# Side-chain swaps in a nanobody against a PTS EIIB protein

The starting design is a 115-residue nanobody that sits against a PTS EIIB type-3 domain-containing protein from Lacticaseibacillus, mainly through CDR1 and CDR2. Every structure and binding outcome here comes from computational prediction, not measurement.

Target: MSKILLMCAGGMSTSILAKRMQQASKDLGREDVIVARPAADTRNRLLNEKPDVLLIGPQIRFMLSQIQSAAEGFDLPITVMPNHDYGTMNGEAIMALAIKLMTEPKNA

Starting nanobody: QVQLVESGGALVQPGGSLRLSCAASGFSVSNSRMRWYRQAPGKEREWVAGMSRDGRDTSYEDSVKGRFTISRDDARNTVYLQMNSLKPEDTAVYYCNVNPSRAYWGQGTQVTVSS

Predicted complex (target, then binder):
Amino acid sequence: MSKILLMCAGGMSTSILAKRMQQASKDLGREDVIVARPAADTRNRLLNEKPDVLLIGPQIRFMLSQIQSAAEGFDLPITVMPNHDYGTMNGEAIMALAIKLMTEPKNA
Amino acid sequence: QVQLVESGGALVQPGGSLRLSCAASGFSVSNSRMRWYRQAPGKEREWVAGMSRDGRDTSYEDSVKGRFTISRDDARNTVYLQMNSLKPEDTAVYYCNVNPSRAYWGQGTQVTVSS
Repeated sequence: MSKILLMCAGGMSTSILAKRMQQASKDLGREDVIVARPAADTRNRLLNEKPDVLLIGPQIRFMLSQIQSAAEGFDLPITVMPNHDYGTMNGEAIMALAIKLMTEPKNA
Repeated sequence: QVQLVESGGALVQPGGSLRLSCAASGFSVSNSRMRWYRQAPGKEREWVAGMSRDGRDTSYEDSVKGRFTISRDDARNTVYLQMNSLKPEDTAVYYCNVNPSRAYWGQGTQVTVSS
């Protein structure tokens, strides 16, 4: 069981994406946990949530360096979700990205 | 203190098999993203295989997919790379690794595939 943390600009748009990712995980025979959180208090959130992957909403791409700095010392893959997959709420594509990140080198 | 010790490298003929071991100390492999890299003479170190922190997901560089298998033994705190159908282009020093941004590398183990 892996935990995937989504950090997006506030609001409800990521709850639909999280549901679609949860369904995609289930369709693959997996039991991954997908949670969405505001991009605030990043270091404490990582300590409490202990995710295996952190996915950043494209609207807050400008915060990537700040989030990476707060995640220093975690061996945690972090990336910005592609605009087209996020904009269409493509849970299958984003779930596949998360799985790839769990096993590949840091800048993959 | 994090330490990684690779072993099992040898001279083998093309088509042969080897299993590499990576003994870890100073941390638990069962809660770490473990990786194998290799470096051929005159080339940069390249990623070969990776395993997710829970050990359920694995991935491989395209040229080794279907021939190499990463695994681990949590009780022995050891990571393995099973290498089958070896080719001359697999000749390299093989390294295991945890946390590439603050990279902890071992000395590596030499694999040579030659007739």

Numbering is sequential along each chain. In CDR1, Arg33 and Arg35 form salt bridges with target Asp75. In CDR2, Arg53, Arg56 and Asp57 pair with target Asp52, Asp32 and Arg30, respectively. Framework Trp47 rests on target Glu104 and Pro105. Each step swaps nanobody residues in the template, the best design so far.

## R33Y+R35Y+G50S

Problem: Both arginines bridge to target Asp75, while Gly50 in CDR2 grazes target Thr103. Would these swaps make predicted binding worse or better?

Solution: Far worse, with no reliable placement on the target. Tyrosine cannot form salt bridges, so Asp75 probably goes unpaired, although the swaps cannot be judged separately. The template stands.

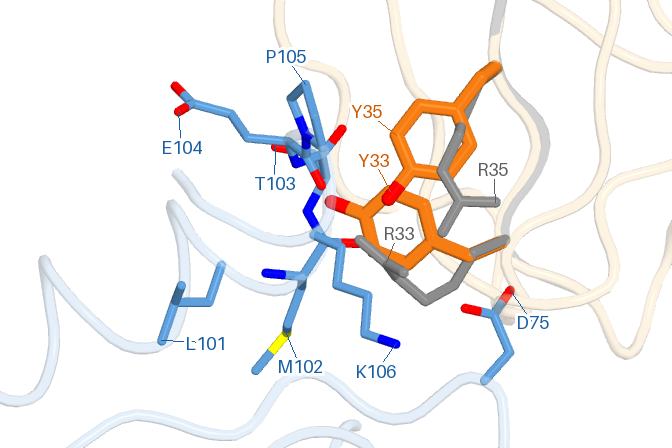
R33Y and R35Y overlaid on the template's pose near target Asp75 and Leu101 to Lys106, with old side chains gray, new ones orange and target residues blue. Dashes in these pictures mark polar contacts in a single prediction; the discussion ignores those that don't recur across predictions.

## T58S+S59G

Problem: In CDR2, Thr58 brushes target Thr103, while Ser59 hydrogen-bonds to it and leans on target Glu104. Is this variant predicted to bind worse than the template?

Solution: No, better, and it becomes the template. Both new residues only skim Thr103. Lost hydrogen bonds do not explain a gain, but smaller side chains may let the surfaces settle together.

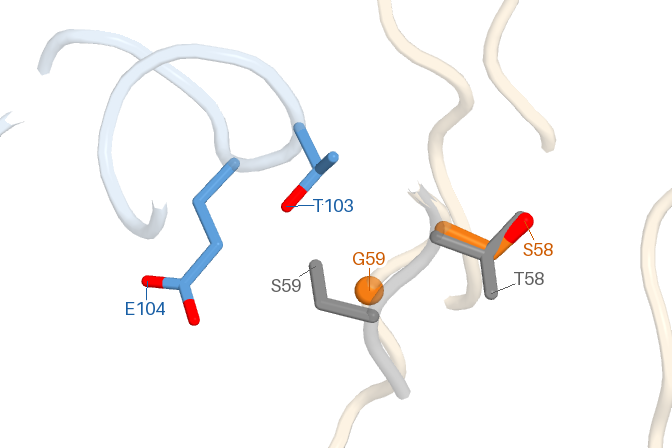
T58S and S59G beside target Thr103 and Glu104.

## R53I+V98R

Problem: Arg53 bridges to target Asp52 and hydrogen-bonds to the target's Lys50 backbone. Val98 in CDR3 grazes target Asp75. Is this pair predicted to enhance, reduce or preserve affinity?

Solution: It sharply reduces predicted affinity and is dropped. No dependable pose emerges. Isoleucine cannot supply Arg53's polar bonds, and a long arginine at 98 may crowd the interface.

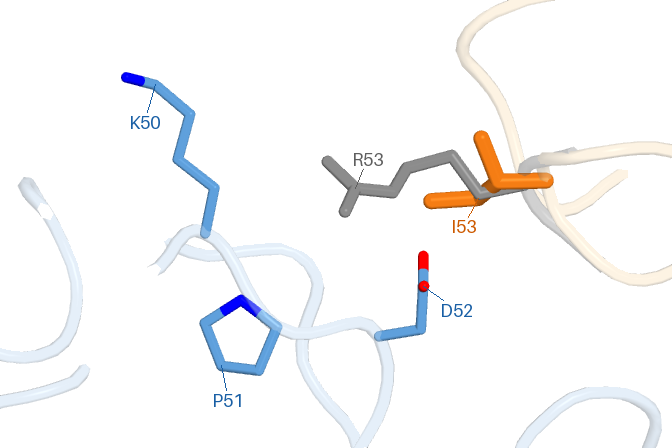
R53I beside target Lys50, Pro51 and Asp52.

## R33I+R53K

Problem: Arg33 bridges to target Asp75, rests on target Pro77 and hydrogen-bonds to the target backbone at Leu101, Met102 and Glu104. Arg53 pairs with target Asp52. True or false: these swaps cost predicted binding.

Solution: True, so the template stays. Ile33 contacts Asp75 and Pro77 without polar bonds, and Lys53 merely brushes target Pro51, Asp52 and Asp75. Arginine's broad, hydrogen-bonding tip probably matters at one or both positions.

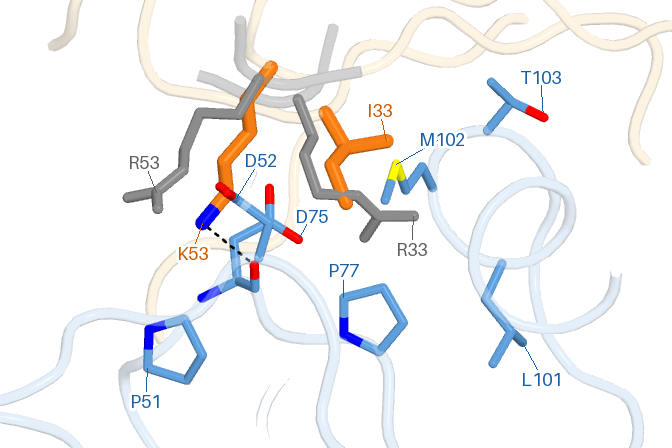
R33I and R53K among target Asp52, Asp75, Pro77 and Met102.

## R35Y+G59L

Problem: Arg35 pairs with target Asp75, and Gly59 lies lightly against target Thr103. Would these swaps weaken or strengthen modelled binding?

Solution: They weaken it greatly, leaving the pose uncertain, and are discarded. Tyrosine's ring may fit poorly at 35, or leucine may need more room than position 59 offers.

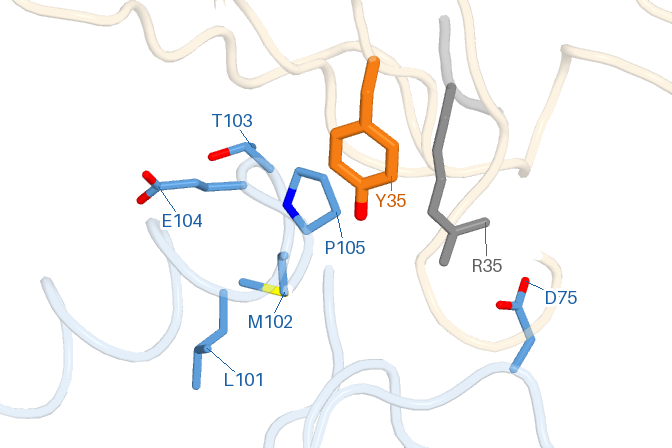
R35Y near target Asp75 and Leu101 to Pro105.

## S52D+R56Y

Problem: In CDR2, Ser52 rests on target Met102, and Arg56 sits near the like charge of target Arg30. Is this variant expected to bind worse than the template?

Solution: Yes, far worse, and it is set aside without a credible pose. Pressing a charged aspartate against greasy methionine could outweigh any relief from repulsion, though tyrosine's bulk may also hurt.

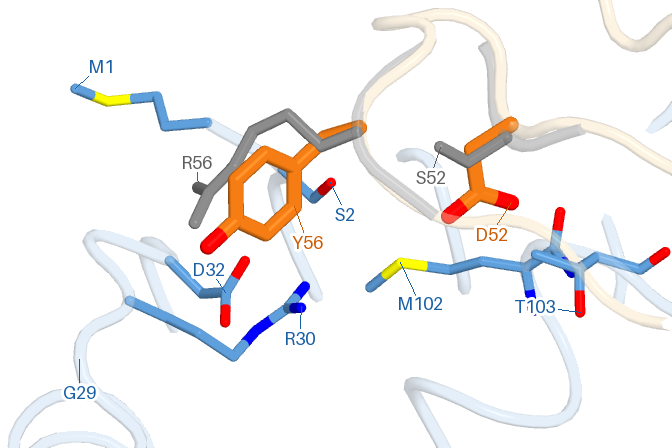
S52D and R56Y overlaid on the template's pose near target Arg30, Asp32 and Met102.

## R33E+G50A+G59R

Problem: Arg33 holds target Asp75 and nearby target backbone, while both glycines skim target Thr103. Categorise the predicted effect: affinity-enhancing, affinity-reducing or affinity-neutral.

Solution: Strongly affinity-reducing in the prediction, with no trustworthy placement. Glutamate would probably repel Asp75, and the other swaps add bulk near Thr103. None is kept.

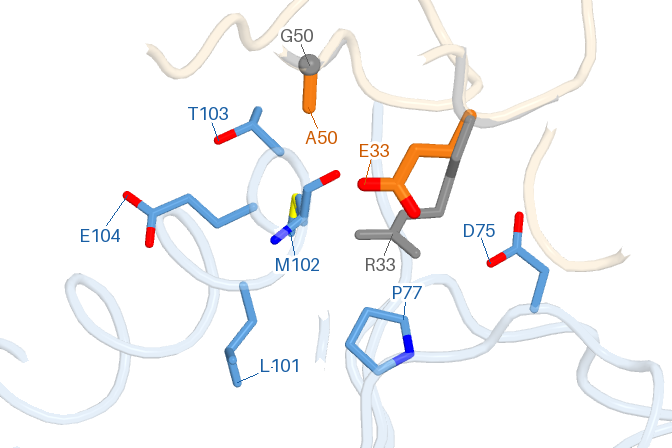
R33E and G50A overlaid on the template's pose near target Asp75, Pro77 and Thr103.

## G50T+N99F

Problem: Gly50 grazes target Thr103, and Asn99 in CDR3 lies against target Asp75. True or false: this pair loses predicted binding.

Solution: False; it gains, and becomes the template. Phe99 spreads across target Gly73, Phe74, Asp75 and Lys106. Thr50 presses against Thr103 and hydrogen-bonds to its backbone, while Arg33 changes some backbone partners. The ring's wider coverage plausibly helps, but either swap could contribute.

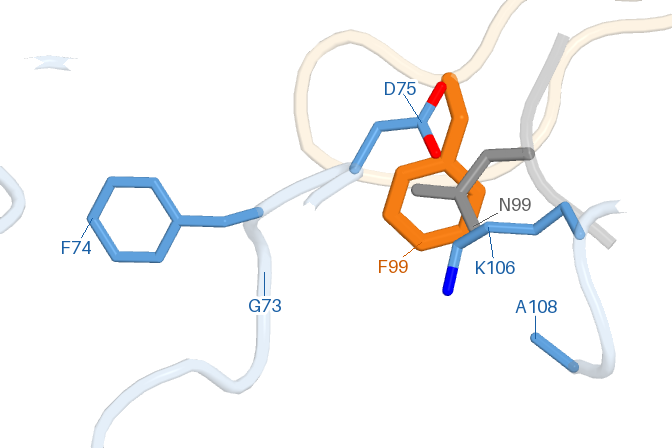
N99F beside target Gly73, Phe74, Asp75 and Lys106.

## T50S+G59T+S101E

Problem: Thr50 hydrogen-bonds to target Thr103, which Gly59 brushes, and Ser101 in CDR3 grazes target Gly73. Would these swaps make computed binding worse or better?

Solution: Much worse, with no settled pose, so the template holds. Branched threonine may crowd position 59, or glutamate may be unwelcome near target Asp75.

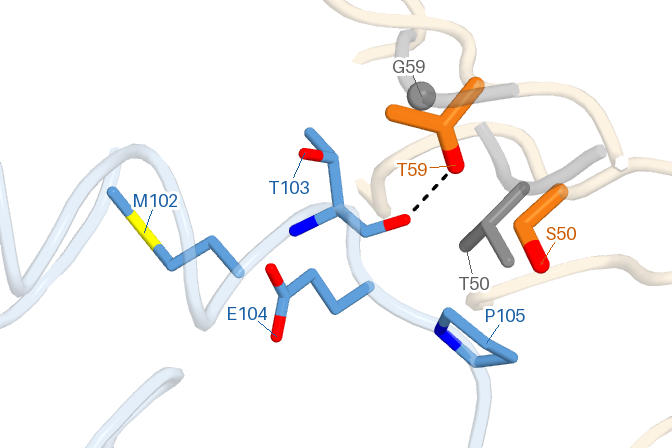
T50S and G59T along target Met102 to Pro105.

## T50S+D54S

Problem: Thr50 bonds to the target's Thr103 backbone, and Asp54 in CDR2 hydrogen-bonds to target Met1 and Ser2. Is this variant predicted to bind worse than the template?

Solution: Yes, worse, and it is dropped. Ser50 keeps contact with Thr103 but loses the hydrogen bond, and Ser54 only skims Met1 and Ser2. Phe99 also leaves target Gly73 and Phe74, and Trp47 leaves target Glu104, suggesting a less favorable seating overall.

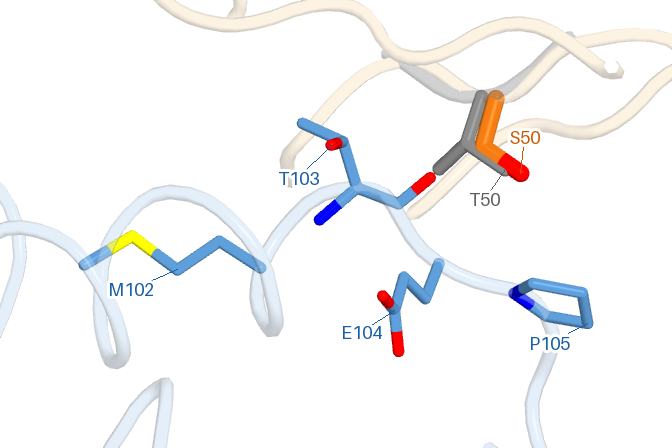
T50S beside target Met102 to Pro105.

## R35I+S58Y

Problem: Arg35 bridges to target Asp75, bonds to the target's Glu104 backbone and lies on target Pro105 and Lys106. Ser58 brushes target Thr103. Is the pair predicted to enhance, reduce or preserve affinity?

Solution: Predicted affinity falls steeply, and the pose is unresolved. Isoleucine gives up polar bonds and tyrosine adds considerable bulk; this step cannot tell which matters. The template remains.

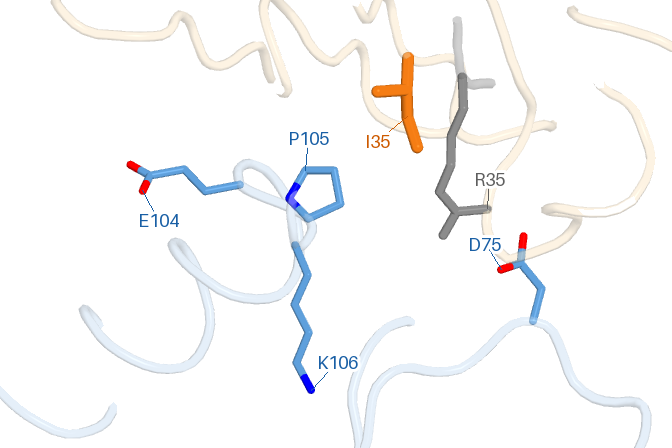
R35I near target Asp75, Glu104, Pro105 and Lys106.

## T50G+D54T

Problem: Thr50 hydrogen-bonds to target Thr103, and Asp54 to target Met1 and Ser2. True or false: these swaps cost modelled binding.

Solution: False; modelled binding improves, giving a new template. Gly50 and Thr54 touch those partners only lightly, but Arg33 settles against target Asp75 and regains backbone bonds to target Leu101 and Glu104. That reseating may offset the lost bonds, which appear dispensable.

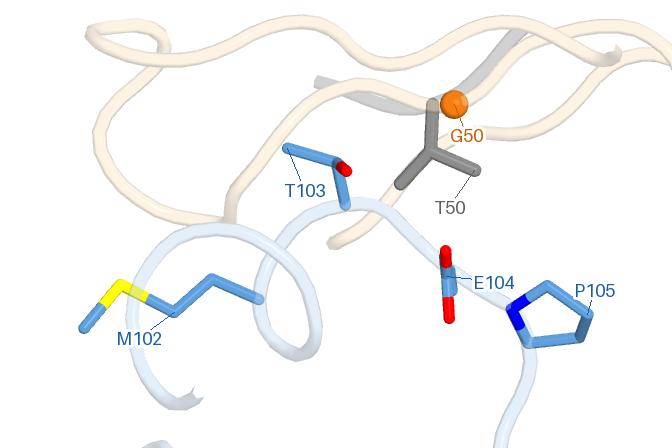
T50G beside target Met102 to Pro105.

## R35I+R56Q+P100V

Problem: Arg35 bridges to target Asp75 and rests on target Pro105. Arg56 lies against target Arg30, and Pro100 in CDR3 grazes target Gly73. Would these swaps make predicted binding worse or better?

Solution: Better, and all three carry forward. Ile35 lies on Pro105, joined by framework Tyr37. Gln56 keeps the Arg30 contact without repulsion, and Val100 makes no lasting contact. Nonpolar packing and charge relief may both help. Isoleucine's acceptance here casts suspicion on the earlier S58Y, although the template has since changed.

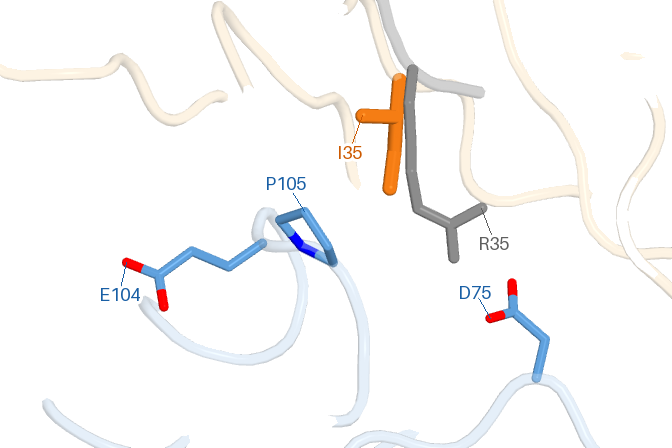
R35I near target Asp75, Glu104 and Pro105.

## R33V+M51H

Problem: Arg33 bridges to target Asp75, lies on target Pro77 and bonds to the target backbone at Met102 and Glu104. Met51 in CDR2 skims target Met102 and Thr103. Is this variant expected to bind worse than the template?

Solution: Yes, far worse; it finds no convincing pose and is discarded. Short, nonpolar valine probably cannot replace Arg33's network, though histidine may also disturb CDR2.

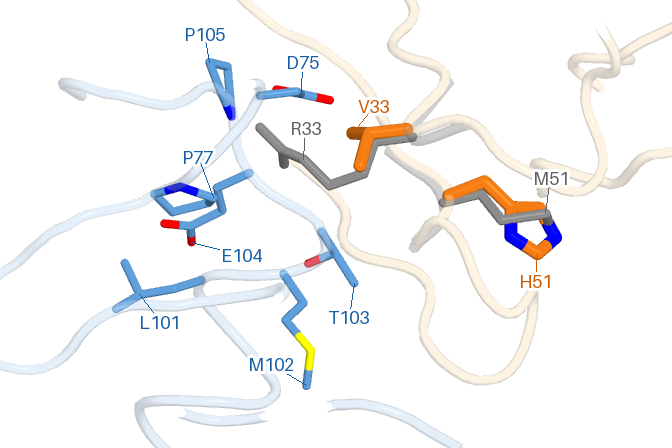
R33V and M51H overlaid on the template's pose near target Asp75, Pro77, Met102 and Thr103.

## G50L+S101P

Problem: Gly50 brushes target Thr103, and Ser101 brushes target Gly73. Categorise the predicted effect: affinity-enhancing, affinity-reducing or affinity-neutral.

Solution: Strongly affinity-reducing, as modelled, so neither swap stays. Leu50 covers target Thr103 to Pro105 and Pro101 meets Gly73, but Tyr37, Ser52 and Asp57 lose their packing against target Pro105, Met102 and Ile99, respectively. Leucine may act as a wedge, or proline may distort CDR3.

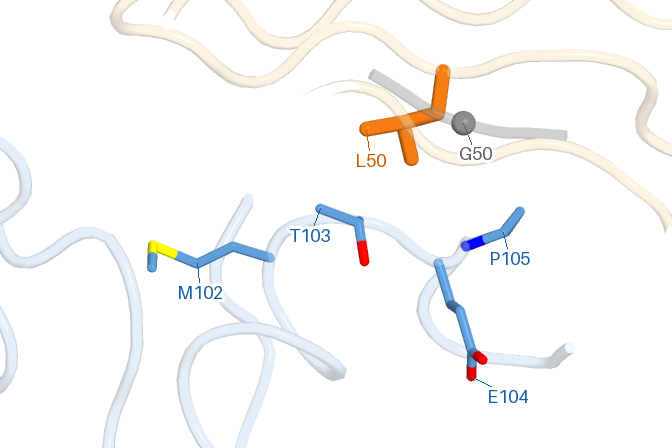
G50L beside target Met102 to Pro105.

## T54H+D57Q

Problem: Thr54 grazes target Met1 and Ser2, while Asp57 bridges to target Arg30 and rests on target Ile99. True or false: this pair loses predicted binding.

Solution: True, by a large margin, and the template stays. Gln57 contacts target Ile99 and Thr103 but forms no salt bridge, a likely cause. His54 adds only a faint touch on target Asp52, and Arg53 loses its bond to the target's Met1 backbone.

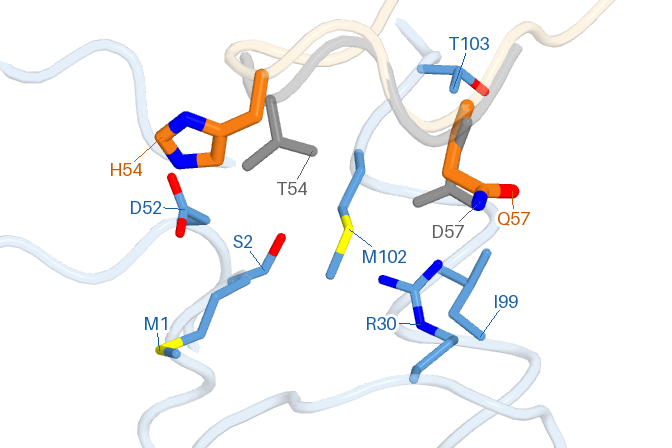
T54H and D57Q near target Met1, Ser2, Arg30, Asp52 and Ile99.

## Q56R+G59S+F99N

Problem: Gln56 rests on target Arg30, Gly59 skims target Thr103, and Phe99 covers target Gly73 to Asp75 and Lys106. Would restoring the starting residues make predicted binding worse or better?

Solution: Far worse, so they are not restored. Arg56 and Ser59 hydrogen-bond to target Gly29 and Thr103, respectively, but Arg56 again faces Arg30's charge and Asn99 reaches only Asp75. Arg33 also loses its bond to target Met102. Repulsion and reduced coverage probably outweigh the new bonds.

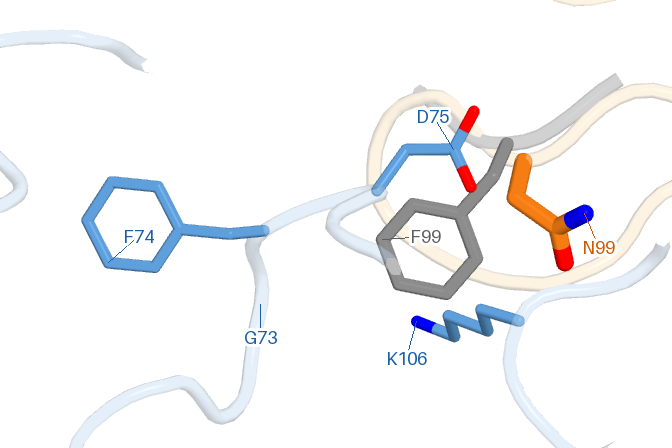
F99N beside target Gly73, Phe74, Asp75 and Lys106.

## What this target wants

The best design carries R35I+D54T+R56Q+T58S+S59G+N99F+P100V. It is predicted to bind far better than the start, with a confidently modelled interface.

Final nanobody: QVQLVESGGALVQPGGSLRLSCAASGFSVSNSRMIWYRQAPGKEREWVAGMSRTGQDSGYEDSVKGRFTISRDDARNTVYLQMNSLKPEDTAVYYCNVFVSRAYWGQGTQVTVSS

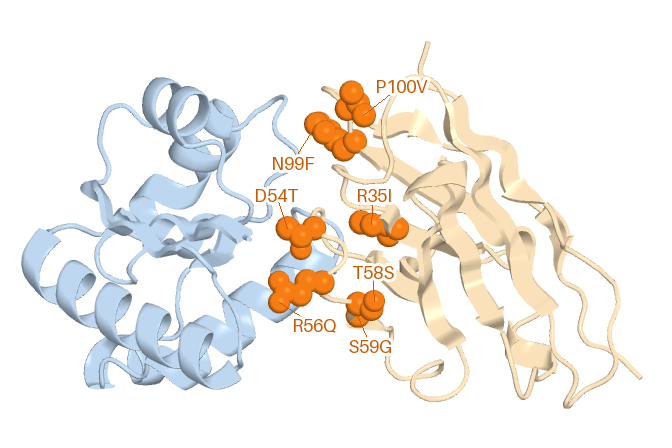
The final complex, with the target pale blue, the nanobody pale orange and side chains that differ from the start as orange spheres.

The predictions favor arginine at 33, pairing with target Asp75 and bonding to the target backbone at Met102 and Glu104. They also favor Arg53 opposite target Asp52, Asp57 opposite target Arg30, and neutral glutamine at 56 beside that same arginine.

Around these charges, they favor close packing: Phe99 across the target's Gly73 to Asp75 loop, Ile35, Tyr37 and Trp47 against target Pro105, and small, uncharged Ser52 on target Met102.

Near target Thr103, they favor little bulk, with glycine at 50 and 59 and serine at 58, though threonine at 50 is tolerated. The changes to avoid appear to be large side chains there, like charges in close contact, and replacement of Arg33, Arg53 or Asp57. Because swaps always come in groups, each single-position preference remains an inference.